# Tuning a minibinder against an sce7726 family protein

The target is an sce7726 family protein from Eubacterium, possibly just one domain of it: MLYDKDIREPLFDFLDDIYLTNRIIEEKQMGCSRADVVMVTPLAIYGIEIKSDADTYARLKRQVRDYDNFYDYNYVVVGTSHAYHIQEHVPDYWGIITVEQKKQ

The starting binder is a 68-residue minibinder: MLTRAIIEEAAEQAPDDDGPSMYWVDDYLVPTARVRSGRRVYLFKSRRFLERLAADHSRFRRELGLDQ

Predicted starting complex, target first:
């Protein structure tokens, strides 16, 4: 079971490795929604939605609309075993980040 | 479309450390994979994601494989 804290630590370390110059903003207001993570790079602003194993997808369609309106590119982050399911709930032009449930 | 088979293949091909990206399917490029904070993390970029990126910035075309 992956909880939010189990995802954020490896996610932020991953983003620092992939995006050499970046700034992370957590819990950023975006219209009527709140973005879990916003990452600013020299090239673009990324919205990043985190769906832990404890989360429901009830509001995800509204969130997707808000993310698409506010950010240049968007990622959704899930446990690796949920990647198949999450793609049914986000546009196919979103990136998908997955975090393995088992530690290495 | 990202499927269970694709995810399992990426996990099999990616090493446990900072593994290379691998190309394999029409709809997705080979994931970028890293081990961070004791967990393996994958980034999957679809063709549609990459087409949007390429339309915005020509300098990303090489990374996206659109010039391949």
């Amino acid at each position: 079971m992956l909880y939010d804290k189990d995802i954020r630590e490896p996610l932020f370390d991953f983003l620092d490795d992939i995006y050499l110059t970046n700034r992370i903003i957590e819990e950023k207001q975006m219209g009527c929604s709140r973005a879990d993570v916003v990452m600013v790079t020299p090239l673009a602003i990324y919205g990043i939605e985190i769906k832990s194993d404890a989360d429901t997808y009830a509001r995800l369609k509204r969130q997707v609309r808000d993310y698409d309106n506010f950010y240049d590119y968007n990622y959704v982050v899930v446990g690796t075993s949920h990647a198949y399911h999450i793609q049914e709930h986000v546009p196919d032009y979103w990136g998908i980040i997955t975090v393995e449930q088992k530690k290495q | 479309m990202l499927t269970r088979a694709i995810i399992e293949e990426a996990a099999e091909q990616a090493p446990d450390d900072d593994g290379p990206s691998m190309y394999w399917v029409d709809d997705y490029l080979v994931p970028t994979a890293r081990v961070r904070s004791g967990r393996r993390v994958y980034l999957f970029k679809s063709r549609r994601f990459l087409e949007r990126l390429a339309a915005d910035h020509s300098r990303f075309r090489r990374e996206l494989g659109l010039d391949q």

At the site, the binder's third strand pairs with target residues I96 to E100, pointing side chains toward the target's P10, F14 and Y75. The binder's second helix rests against the target's Y73 and Y93, and its N-terminus lies near the target's Q87.

Nobody has made or assayed these binders, so every structure and binding effect is a prediction. Each round makes one substitution in the current lead, the best design so far.

## Round 1: L43Y

Tell me if L43Y, in the binder's third strand, compromises binding.

Prediction: Yes, severely. L43 packs against the target's F14, Y75 and I97, whereas the tyrosine variant cannot be placed reliably on the target. A larger ring with a polar tip probably suits this hydrophobic patch poorly. Leucine stays.

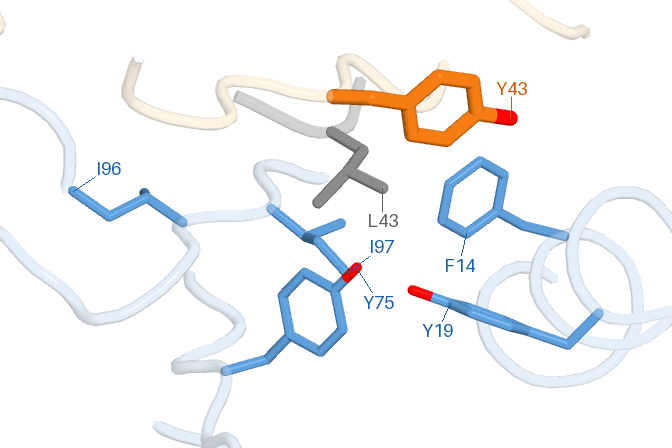
L43Y near target F14, Y75 and I97, with the old side chain in gray, the new one in orange and target residues in blue. Throughout, dashed lines are the polar contacts of just the one model drawn; only those that persist from model to model count as bonds in the text.

## Round 2: R40M

Say whether R40M, in the same strand, hurts or helps binding.

Prediction: It hurts. R40 lies against the target's E100, and their backbones share a hydrogen bond. With methionine, no dependable pose emerges. The side chain is still long but has no positive charge, which may matter beside a glutamate. Arginine stays.

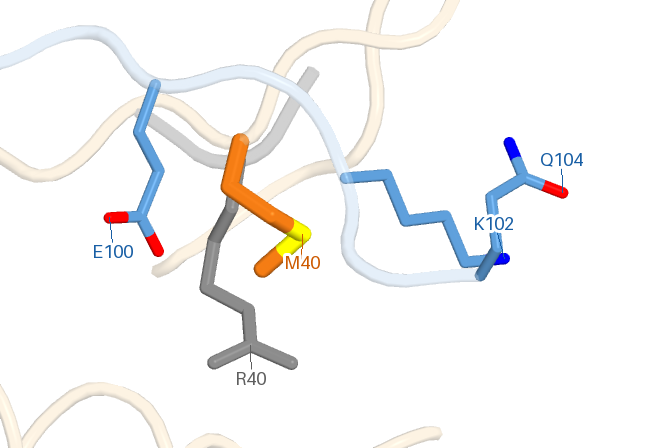
R40M beside target E100, K102 and Q104.

## Round 3: R40Y

Is R40Y expected to be affinity-enhancing or affinity-reducing?

Prediction: Strongly reducing. A rigid, neutral ring replaces the flexible arginine along the target's E100. The resulting pose is too uncertain to show which contacts survive, and the substitution is dropped.

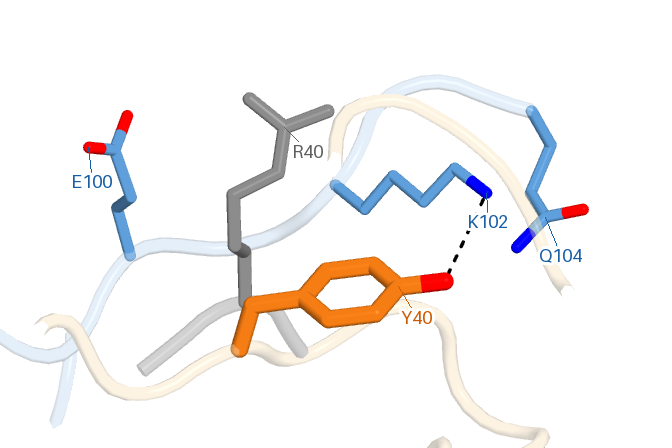
R40Y with target E100, K102 and Q104.

## Round 4: V41Q

Is V41Q, also in the third strand, something we'd regret ordering, binding-wise?

Prediction: Probably; binding gets much worse. V41 sits among the target's P10, F14 and V99, while the glutamine variant finds no convincing fit. Valine is compact, nonpolar and at home in a strand, and a longer amide would likely be buried without good hydrogen-bonding partners. Valine stays.

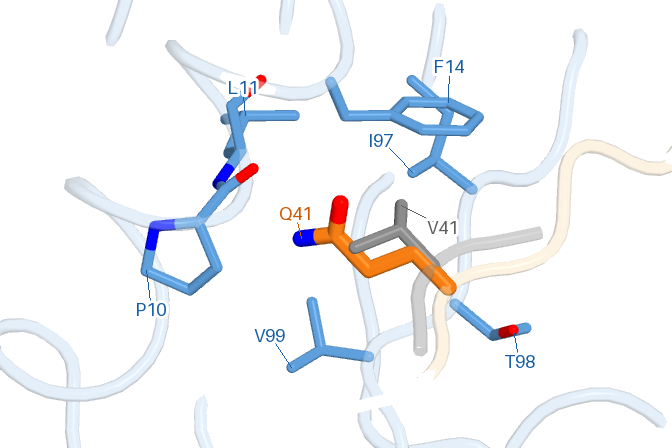
V41Q among target P10, F14 and V99.

## Round 5: R4A

Indicate whether R4A, in the binder's first helix, raises, lowers or preserves binding.

Prediction: It raises it substantially. Both arginine and alanine only graze the target's Y84, so the contact changes lie elsewhere. The binder's I7 trades the target's A83 for T80, its P31 gains I18, and its A33 gains F14. Its R34 gives up packing on F14 and a salt bridge to D17.

Removing a long, charged side chain may let the binder settle differently, though the contacts at position 4 cannot tell us why. The R4A design becomes the current lead.

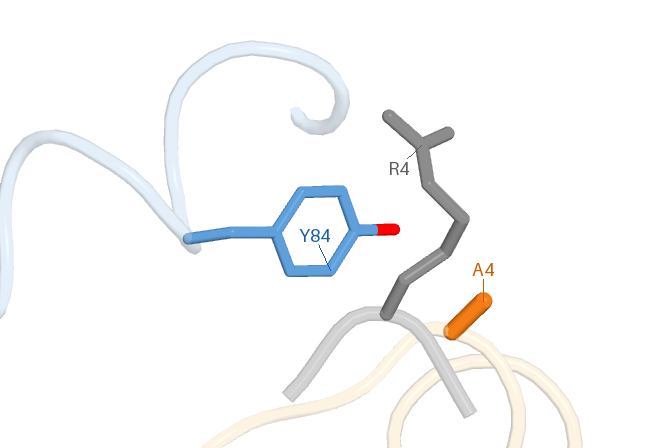
R4A next to target Y84.

## Round 6: R39P

Tell me if R39P, early in the binder's third strand, compromises binding.

Prediction: No, binding is about the same. R39 touches the target's L2, P10, V99 and K103 and hydrogen-bonds to the backbone of E100 and Q101. Proline keeps only the packing on P10 and V99, and the binder's G38 loses its backbone bond to the target's Q104. Its compact, rigid ring may offset those losses. Without a gain, the current lead stands.

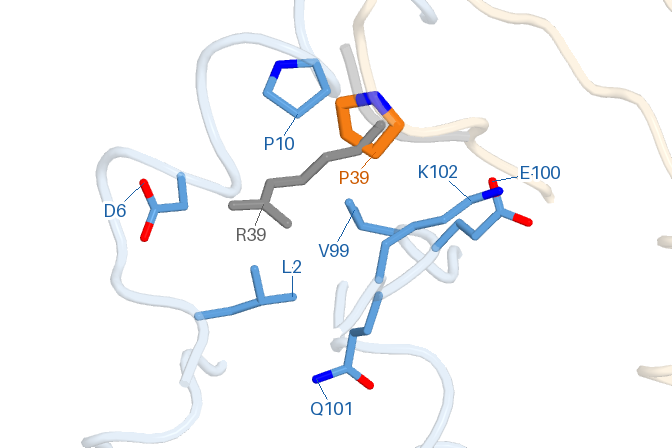
R39P near target P10, V99, E100 and Q101.

## Round 7: R40Q

Say whether R40Q hurts or helps binding.

Prediction: It hurts badly. In the current lead, R40 rests on the target's Q104 as well as E100. Glutamine leaves the binder without a trustworthy pose, suggesting that polarity alone cannot stand in for arginine. We keep R40.

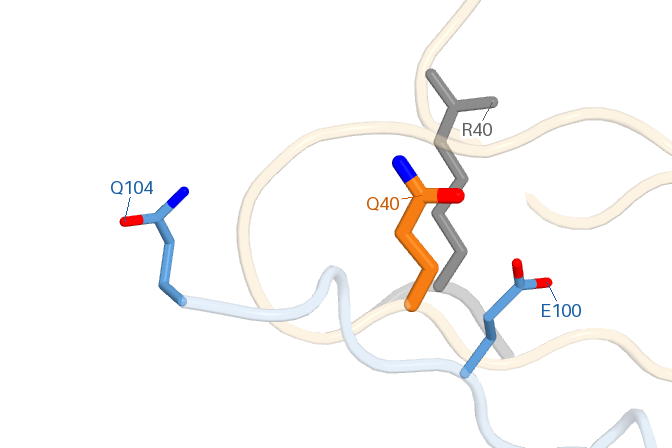
R40Q beside target E100 and Q104.

## Round 8: R39A

Is R39A expected to be affinity-enhancing or affinity-reducing?

Prediction: Sharply reducing. Of arginine's target partners, alanine keeps only P10. The binder's G38 gains a backbone bond to the target's K102, but its I7 leaves Y84 and its A33 leaves F14. Unlike proline, alanine fails to reach the target's V99, so it may be too small to support this end of the strand. R39 remains.

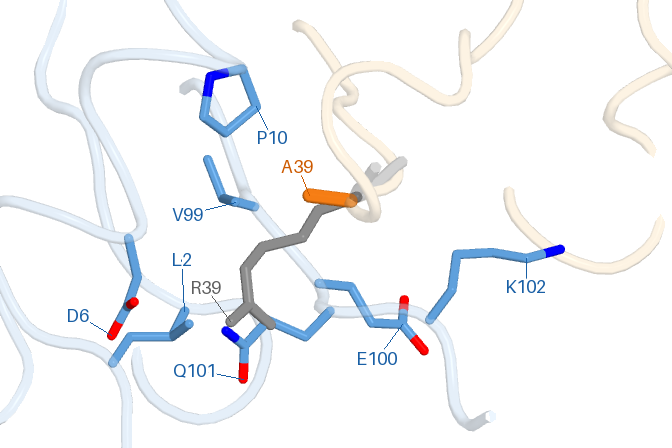
R39A with target P10, V99, E100 and Q101.

## Round 9: L43E

Would we regret ordering L43E, as far as binding goes?

Prediction: Probably; binding falls steeply. Glutamate keeps leucine's packing on the target's F14, Y75 and I97, loses G95, and adds hydrogen bonds to Y19 and Y75. The binder's P31 and A33 also come off the target's I18 and F14. The new bonds presumably cannot repay the cost of stripping water from a charge in this hydrophobic patch. L43 is retained.

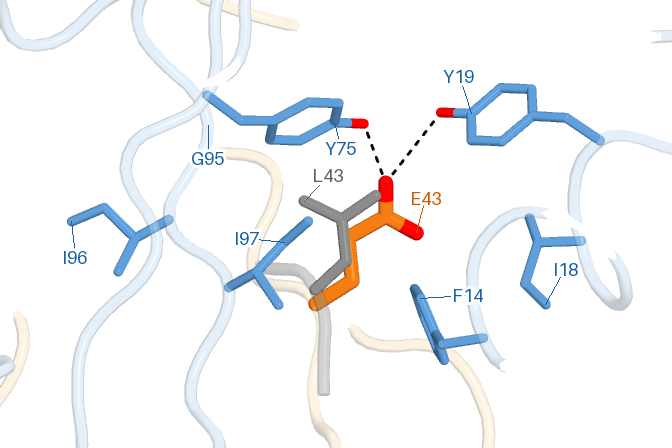
L43E among target F14, Y19, Y75, G95 and I97.

## Round 10: L43Y

Indicate whether L43Y, now combined with R4A, raises, lowers or preserves binding.

Prediction: It lowers it greatly. Leucine's fit against the target's F14, Y75, G95 and I97 gives way to an unresolved pose. As in round 1, tyrosine seems too bulky or too polar for this spot, and the current lead is unchanged.

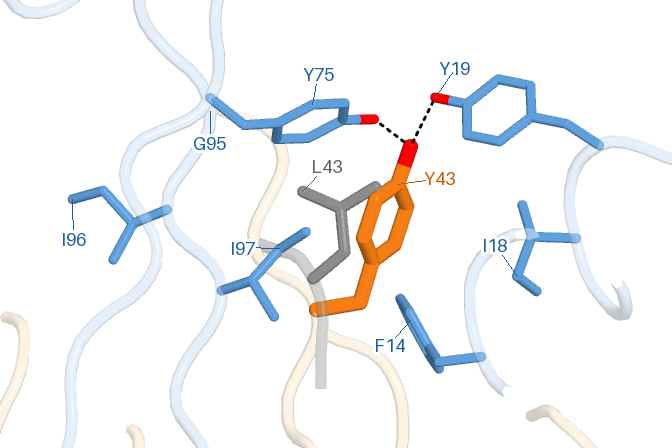
L43Y near target F14, Y75, G95 and I97.

## Round 11: R40L

Tell me if R40L compromises binding.

Prediction: Yes, heavily. Yet leucine keeps arginine's backbone bond to the target's E100 and its packing on E100 and Q104, so the local contacts do not explain the result. Farther away, the binder's R34 regains F14 and its D17 salt bridge, while I7, P31 and A33 lose the target's Y84, I18 and F14, respectively. We discard the substitution.

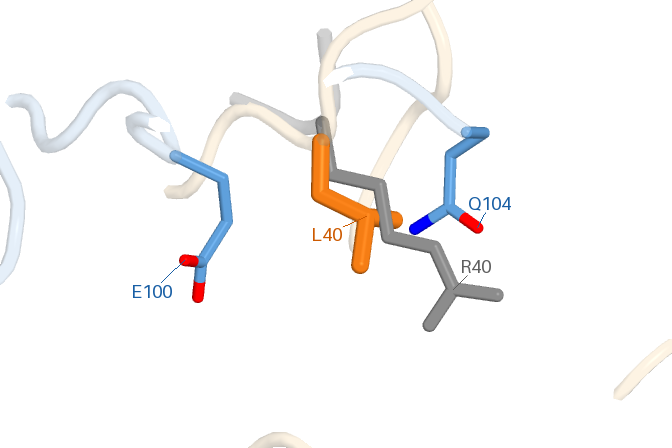
R40L against target E100 and Q104.

## Round 12: R40H

Say whether R40H hurts or helps binding.

Prediction: It hurts a great deal. Histidine holds the backbone bond to the target's E100 but loses the packing on E100 and Q104. The neighboring binder residues G38 and R39 also lose their hydrogen bonds to the target. Histidine is shorter and mostly neutral, so like every other replacement here it lacks arginine's combination of reach and charge. Arginine stays.

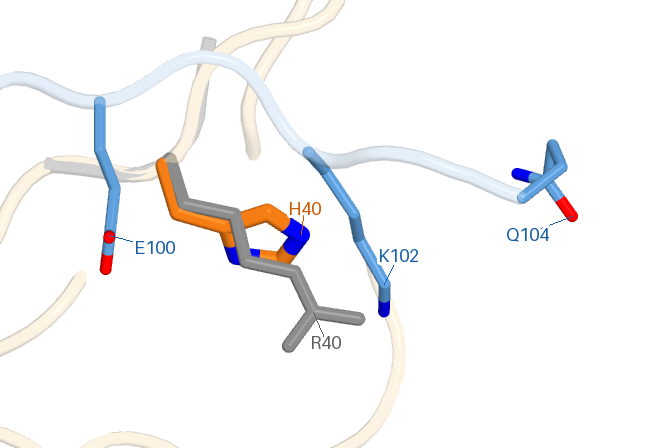
R40H beside target E100, K102 and Q104.

## Round 13: R39S

Is R39S expected to enhance or reduce affinity?

Prediction: Reduce it, by a wide margin. Like alanine, serine touches only the target's P10, giving up arginine's other packing and its bonds to the E100 and Q101 backbone. New hydrogen bonds from the binder's S37 and G38 to the target's E9 and K102 come with lost packing on Y84, I18 and F14. Again a small side chain appears insufficient, and R39 is kept.

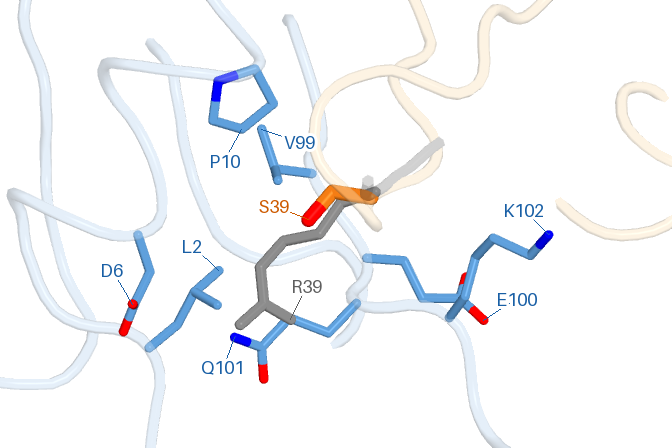
R39S near target P10, V99, E100 and Q101.

## Round 14: L2P

Is L2P, in the binder's N-terminal loop, an order we'd regret?

Prediction: Probably; binding is much weaker. The binder's L2 packs on the target's I96 and hydrogen-bonds through its backbone to Q87. Proline does neither and merely brushes Y84, while the binder's I7 loses the target's T80 and Y84. With a constrained backbone and no amide hydrogen, proline plausibly unseats this end of the binder. Leucine stays.

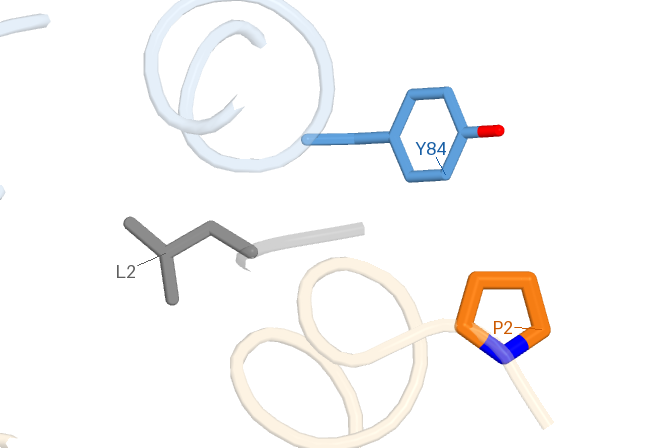
L2P near target Y84, with the old binder laid onto the new pose.

## Round 15: P31F

Indicate whether P31F, in the binder's second strand, raises, lowers or preserves binding.

Prediction: It raises it. Both residues pack on the target's I18, but phenylalanine offers a broader nonpolar face and restores a backbone amide hydrogen, either of which could help in a strand. The binder's A33 gains packing on the target's D17, and Y42 on E100. Among the losses are I7's contact with the target's T80 and R39's with V99, so that V99 contact is evidently not essential. The design with R4A and P31F becomes the current lead.

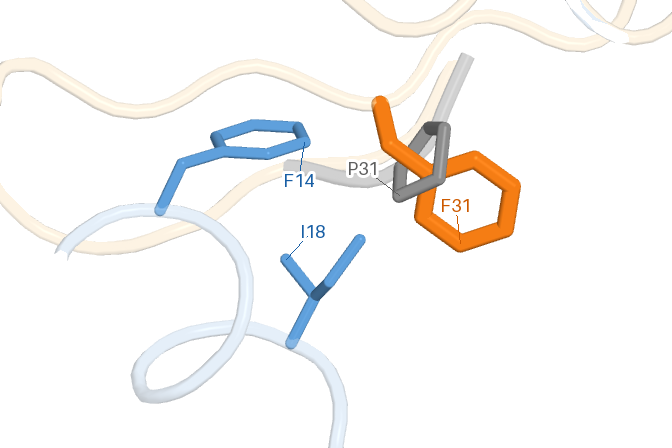
P31F beside target F14 and I18.

## Round 16: A4Y

Tell me if A4Y, back in the first helix, compromises binding.

Prediction: No, binding is essentially intact. Alanine has no lasting contact with the target, whereas tyrosine packs on its Y84. An added contact need not bring a net gain, and tolerance of a large ring suggests that size alone was not arginine's problem here. Alanine stays.

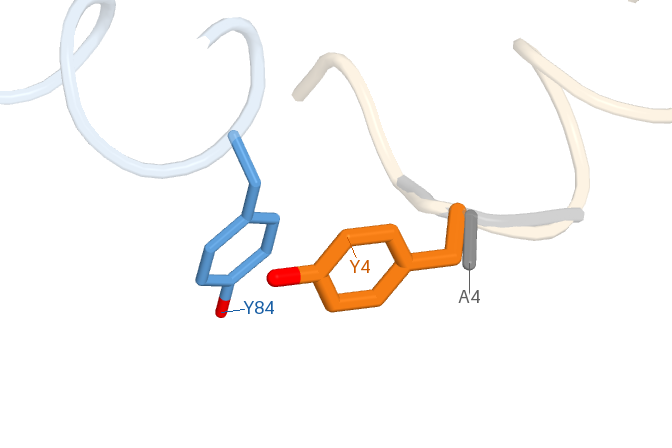
A4Y next to target Y84.

## Round 17: S37L

Say whether S37L, in the loop before the binder's third strand, hurts or helps binding.

Prediction: It hurts. Serine lightly touches the target's P10 and K103, while leucine finds no steady partner. The binder's R39 moves away from the like-charged K103 but loses its bond to the target's Q101, and G38 loses its bond to Q104. A bulky hydrophobic residue may disturb this turn. Serine is kept.

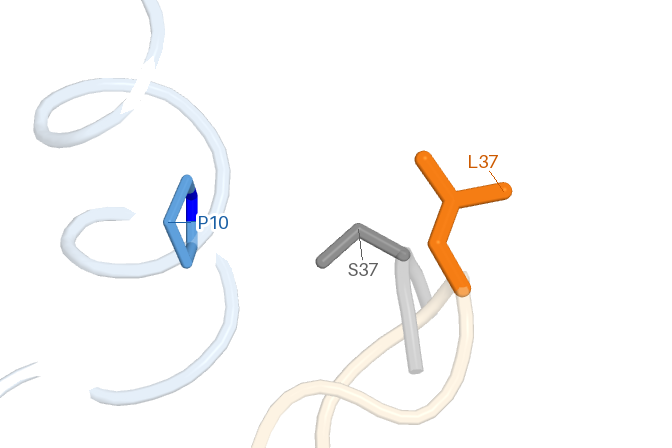
S37L near target P10.

## The resulting design

The best design overall carries R4A and P31F: MLTAAIIEEAAEQAPDDDGPSMYWVDDYLVFTARVRSGRRVYLFKSRRFLERLAADHSRFRRELGLDQ

Its modelled interface is confident, and it is predicted to bind far better than the starting binder.

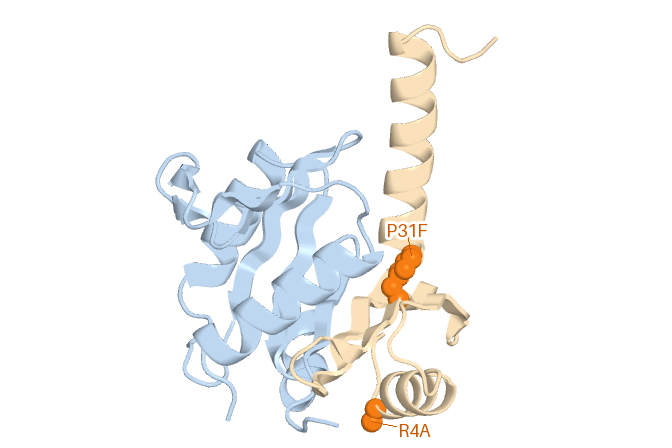
The whole final complex, with the target in pale blue, the binder in pale orange and the side chains that differ from the start as orange spheres.

## What does this target want?

The predictions favor a binder strand whose positions 40, 42 and 44 pair with the target's E100, T98 and I96. Its V41 and L43 supply modest aliphatic side chains to the patch around the target's F14. Glutamine at 41 and tyrosine or glutamate at 43 are best avoided.

Binder position 40 favors arginine over every alternative tried, perhaps for its charge and reach. Position 39 accepts arginine or proline, but alanine and serine fare badly. Around this core, the predictions favor leucine over proline at 2, alanine or tyrosine over arginine at 4, phenylalanine at 31 against the target's I18, and serine over leucine at 37.

In the binder's second helix, F49 packs among the target's Y73, Y75 and Y93, and R48 forms a salt bridge with its D92, although neither was varied. Above all, the predictions favor keeping the paired strand and its nonpolar packing intact while adjusting the edges of the interface.